Researcher: The target is a 2Fe-2S ferredoxin-type domain-containing protein from Gammaproteobacteria: MITLTFVQPDDSRREIQAPLGANLMEVAVANGVDGILADCGGNLVCGTCHVVVPEAFQALLPEQSEMERDMLECVPHPQPNTRLCCQITLQAAHDGLELRVPLAQR

The starting antibody Fv, numbered sequentially along each chain, is: VH: EVKLEESGGGLVQPGGSMKLSCAASGFDSSILRFDWVRQSPEKGLEWVAEIKSKSRNYAIHYAESVKGRFTVSRDDSKSSVYLQMNSLRAEDTGIYYCSGQVSAYWGQGTLVTVSA VL: QVVLTQSPGIMSASPGEKVTITCSASSSDIEIYWFQQKPGTSPKLWIYSTSNLVSGVPARFRGSGSGTSYSLTISRMEAEDAATYYCQQRGDSSVTFGGGTKLEIK

Modeller: Every structure, and every gain, loss or tie, is a computational estimate rather than a measurement.

Researcher: How does VH F27Y + VH L32F + VL S55D fare?

Modeller: It ranks worse than the start. Originally, VH F27 and L32 in CDR-H1 rest against target A56, and the VL S55 backbone in CDR-L2 hydrogen-bonds to target A59. The mutant has no reliable pose, so the cause is unclear.

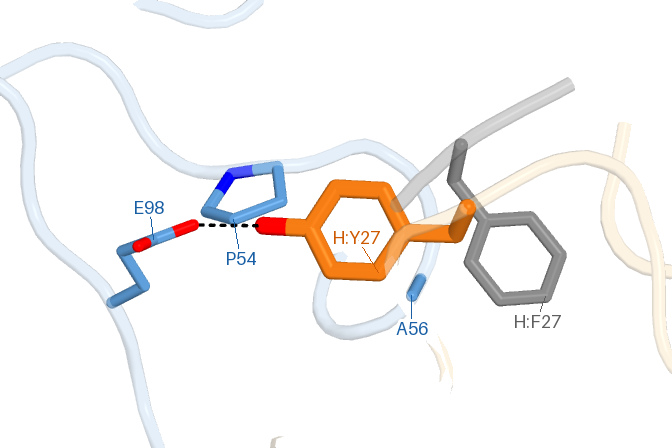
VH F27Y near target P54, A56 and E98, with the old side chain gray, the new orange and target residues blue. These views use one predicted model apiece and draw its polar contacts as dashes; the text counts only contacts that most of the models share.

Researcher: And VL Y33D + VL S55G?

Modeller: This also ranks lower. VL Y33 in CDR-L1 only grazes target A92 and A93. Glycine could retain the VL S55 backbone bond but may loosen the loop; the pose is too uncertain to tell.

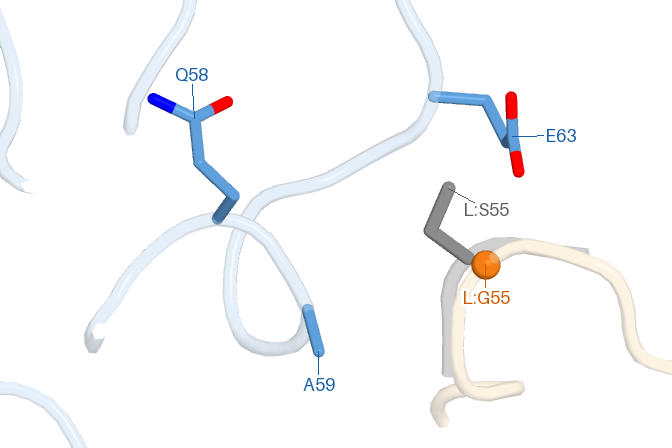
VL S55G near target Q58, A59 and E63.

Researcher: What about VH S55N + VH A104V + VH Y105H?

Modeller: It is predicted to bind far better and becomes the incumbent. VH N55 in CDR-H2 packs against target T3, which serine hardly reached. In CDR-H3, VH V104 offers target L60 more hydrophobic surface than alanine, while VH H105 keeps the backbone bond to target A56 but loses that to E55. No single change can be credited.

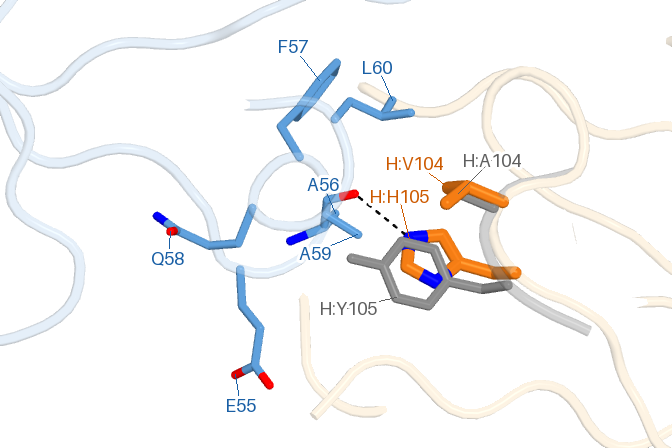
VH Y105H and A104V beside target E55, A56, A59 and L60.

Researcher: What does VH L32P + VL S55P do?

Modeller: It ranks far lower, with no dependable pose. VH L32 lay against target A56 and F57. Proline restricts both loops and lacks an amide hydrogen, which may break the backbone bond from VL 55 to target A59.

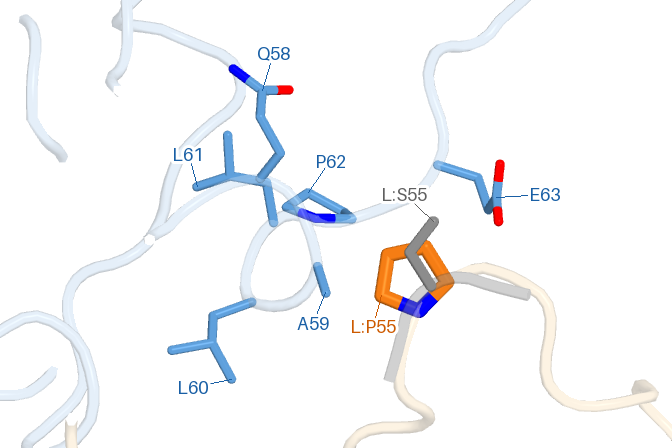
VL S55P laid onto the earlier pose, near target Q58, A59 and E63.

Researcher: And VH L32I + VL S55R?

Modeller: This is superior by the score, so both changes carry forward. VH I32 keeps target F57 but leaves A56. VL R55 retains the backbone bond to target A59, trades serine's hydrogen bond with E63 for packing, and bonds to Q58. VH N55 also gains bonds to target T5 and G96. Either change could be responsible.

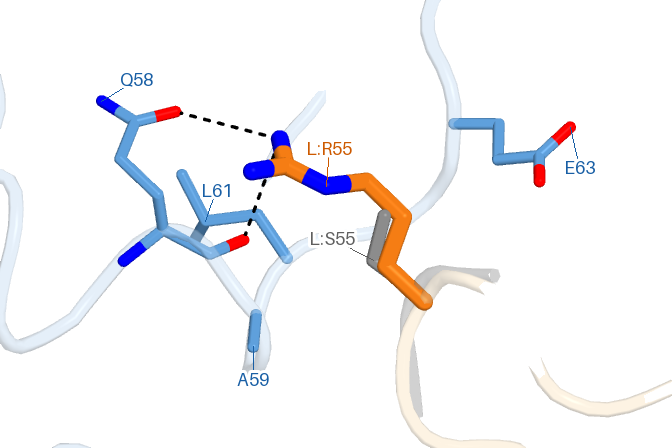
VL S55R beside target Q58, A59 and E63.

Researcher: How about VH V104L + VL R55S?

Modeller: Affinity is expected to fall sharply. VH L104 touches target A59 as well as L60, while VL S55 keeps A59 but gives up Q58 and E63. Leucine may crowd its site, though this pair alone cannot show that.

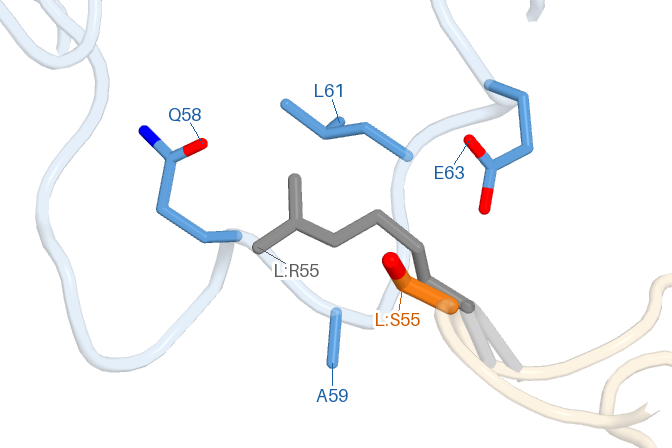
VL R55S beside target Q58, A59 and E63.

Researcher: What happens with VL Y33K + VL N52D?

Modeller: It ranks far worse. VL Y33 skimmed target A92 and A93, and VL N52 in CDR-L2 skimmed target Q91. Charges may be poorly accommodated beside these neutral residues, but no trustworthy pose emerges.

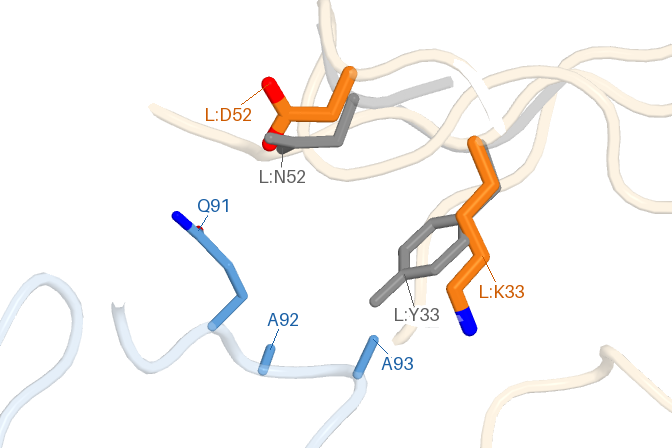
VL Y33K and N52D laid onto the earlier pose, near target Q91, A92 and A93.

Researcher: And VH N55S + VH R56K?

Modeller: It ranks about level, and the incumbent stays. Serine loses the bonds to target T5 and G96, suggesting they matter little. Lysine preserves arginine's salt bridge from CDR-H2 to target D95 and hydrogen-bonds to T3, so either positive side chain seems suitable.

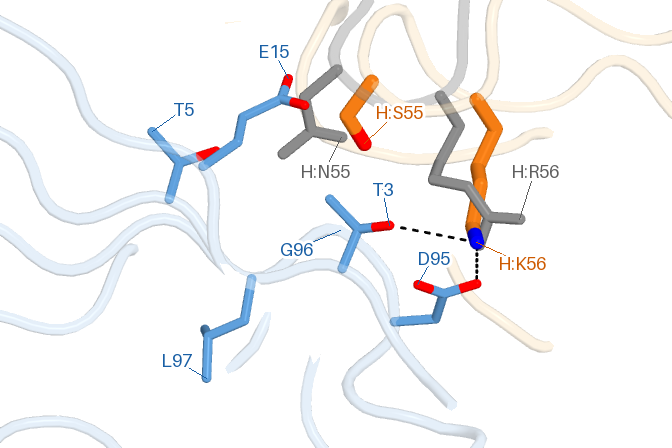
VH N55S and R56K near target T3, T5, D95 and G96.

Researcher: What of VH I31F + VL S49Y?

Modeller: It is predicted to bind much worse. VH I31 in CDR-H1 sat against target P54 and E98, and VL S49 in CDR-L2 against target Q91. Aromatic rings may not fit there, though the mutant cannot be placed with confidence.

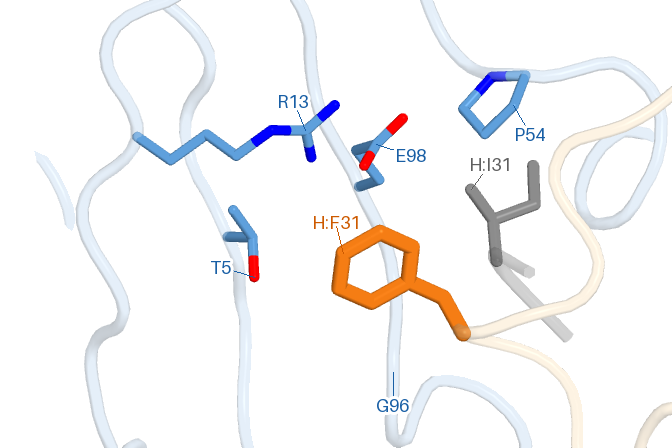
VH I31F near target P54, G96 and E98.

Researcher: How does VH R56P + VH V104Y compare?

Modeller: It is far inferior by the score, and its pose is unresolved. Proline cannot form the salt bridge to target D95, and tyrosine may be too large for valine's place against target L60.

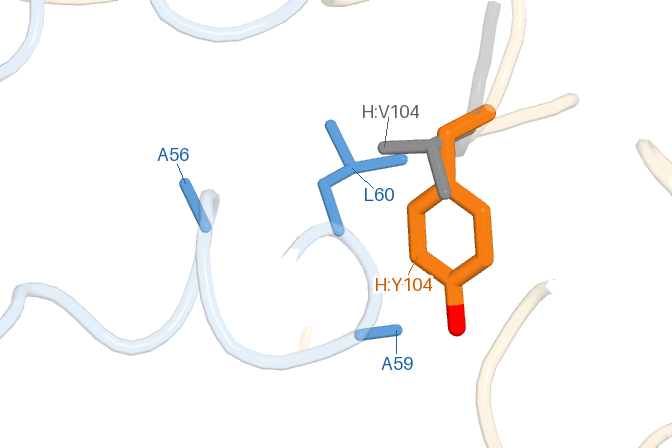
VH V104Y near target A56, A59 and L60.

Researcher: And VH V104H + VL S49R?

Modeller: This ranks much lower, again without a reliable pose. Histidine puts a polar ring where valine met target L60, and arginine adds length and charge where serine met target Q91. Crowding is plausible at either site.

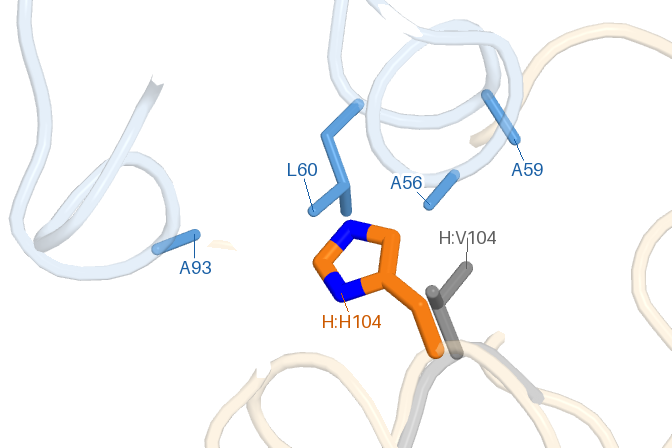
VH V104H laid onto the earlier pose, near target A59, L60 and A93.

Researcher: What about VH S53T + VL R55S?

Modeller: Predicted binding is essentially unchanged, so the incumbent stands. VH 53 in CDR-H2 goes from brushing target G96 to no stable contact. VL S55 loses target Q58 but bonds to A59 and E63. Arginine thus looks dispensable, which points to VH V104L as the likelier cause of the earlier drop with VL R55S.

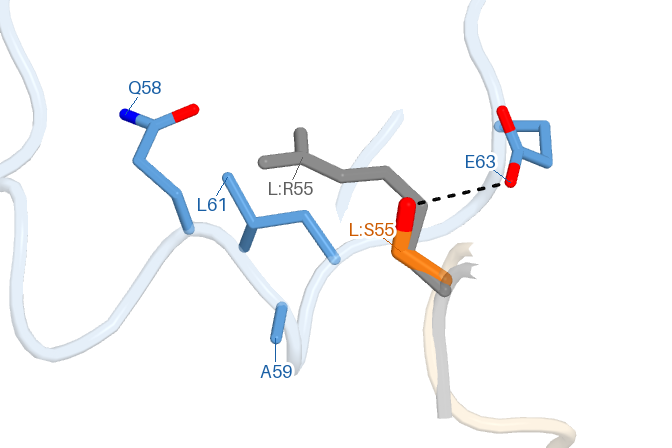
VL R55S near target Q58, A59, L61 and E63.

Researcher: How does VH Q101N + VL Y48D + VL S49L do?

Modeller: It ranks far worse and has no confident placement. VH Q101 in CDR-H3 packed against target F57 and bonded to the A93 and D95 backbone, which shorter asparagine may not reach. Framework VL Y48 covered target L60 and A93 and bonded to the L60 backbone; aspartate removes that ring. Leucine also adds bulk beside target Q91.

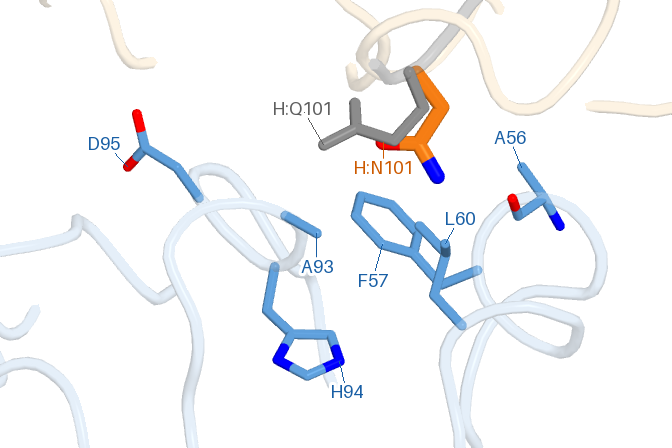
VH Q101N laid onto the earlier pose, near target F57, A93 and D95.

Researcher: And VH G26L + VH Q101M + VL Y48F?

Modeller: These changes are expected to reduce affinity greatly. VH 26 in CDR-H1 stays marginal, grazing target A56 instead of E55. VH M101 packs against target A56 and F57, and VL F48 against target L60 and A93, but both lose their hydrogen bonds to the target backbone. Packing alone seems insufficient, although the changes are not separated.

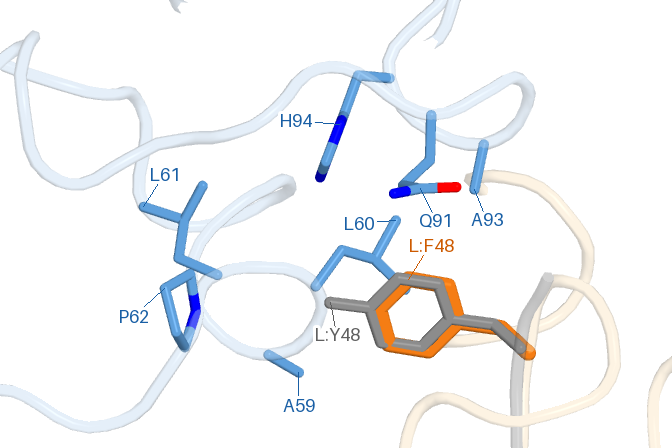
VL Y48F beside target L60, Q91 and A93.

Researcher: What about VH G26K + VH Q101E + VL Y48D?

Modeller: It ranks far lower, with an uncertain pose. Lysine replaces a glycine that scarcely met target E55, and aspartate again removes the ring against target L60. Glutamate lacks glutamine's hydrogen-bond donor and may be repelled by target D95.

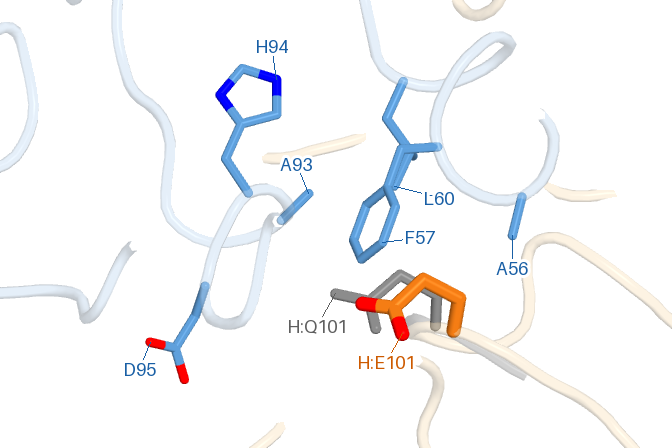
VH Q101E near target F57, A93 and D95.

Researcher: And VH R33E + VL V54T?

Modeller: It is predicted to bind better and becomes the incumbent. VH R33 in CDR-H1 bonded to the target A92 backbone and formed a salt bridge with D95, whereas glutamate makes no lasting contact. VL T54 in CDR-L2 packs against target A59, which valine only brushed, and the VL G56 backbone gains a bond to target E63. With bonds also lost from VH N55, the contacts do not clearly explain the gain.

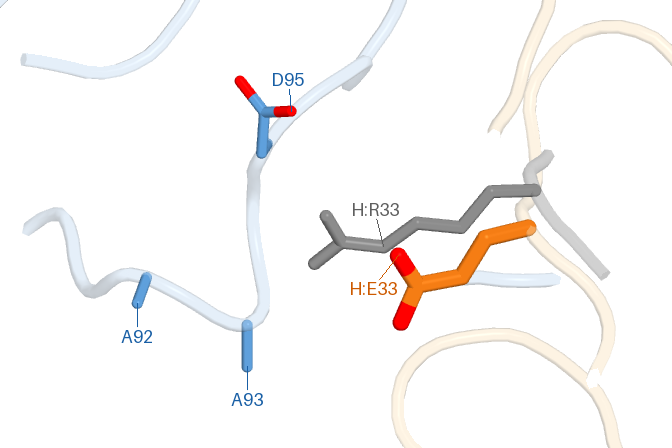
VH R33E near target A92, A93 and D95.

Researcher: Which design is best overall?

Modeller: That mutant, which ranks far above the start and has a confidently predicted interface. It carries VH L32I + R33E + S55N + A104V + Y105H and VL V54T + S55R: VH: EVKLEESGGGLVQPGGSMKLSCAASGFDSSIIEFDWVRQSPEKGLEWVAEIKSKNRNYAIHYAESVKGRFTVSRDDSKSSVYLQMNSLRAEDTGIYYCSGQVSVHWGQGTLVTVSA VL: QVVLTQSPGIMSASPGEKVTITCSASSSDIEIYWFQQKPGTSPKLWIYSTSNLTRGVPARFRGSGSGTSYSLTISRMEAEDAATYYCQQRGDSSVTFGGGTKLEIK

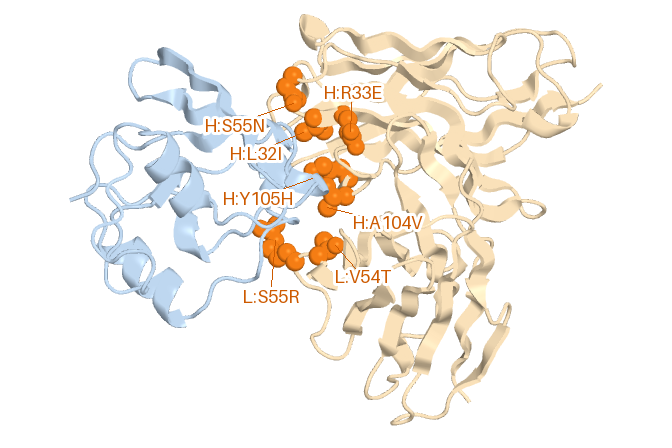
The final complex, with the target pale blue, the binder pale orange and side chains differing from the start as orange spheres.

Researcher: What does this target want from a binder?

Modeller: The predictions favor compact hydrophobic side chains around target F57 and L60: isoleucine at VH 31 and 32, and valine at VH 102 and 104. They also favor hydrogen bonds to the target backbone, from VH Q101 to A93 and D95, VH H105 to A56, and VL Y48 to L60. VL 55, as serine or arginine, keeps its backbone bond to target A59. Target D95 suits arginine or lysine at VH 56, while a further salt bridge from VH 33 appears unnecessary.

On evidence from combined changes, the predictions argue against loop prolines, side chains larger than valine at VH 104, bulk at VH 31 or VL 49, charge at VL 33, and replacing VH Q101 or VL Y48.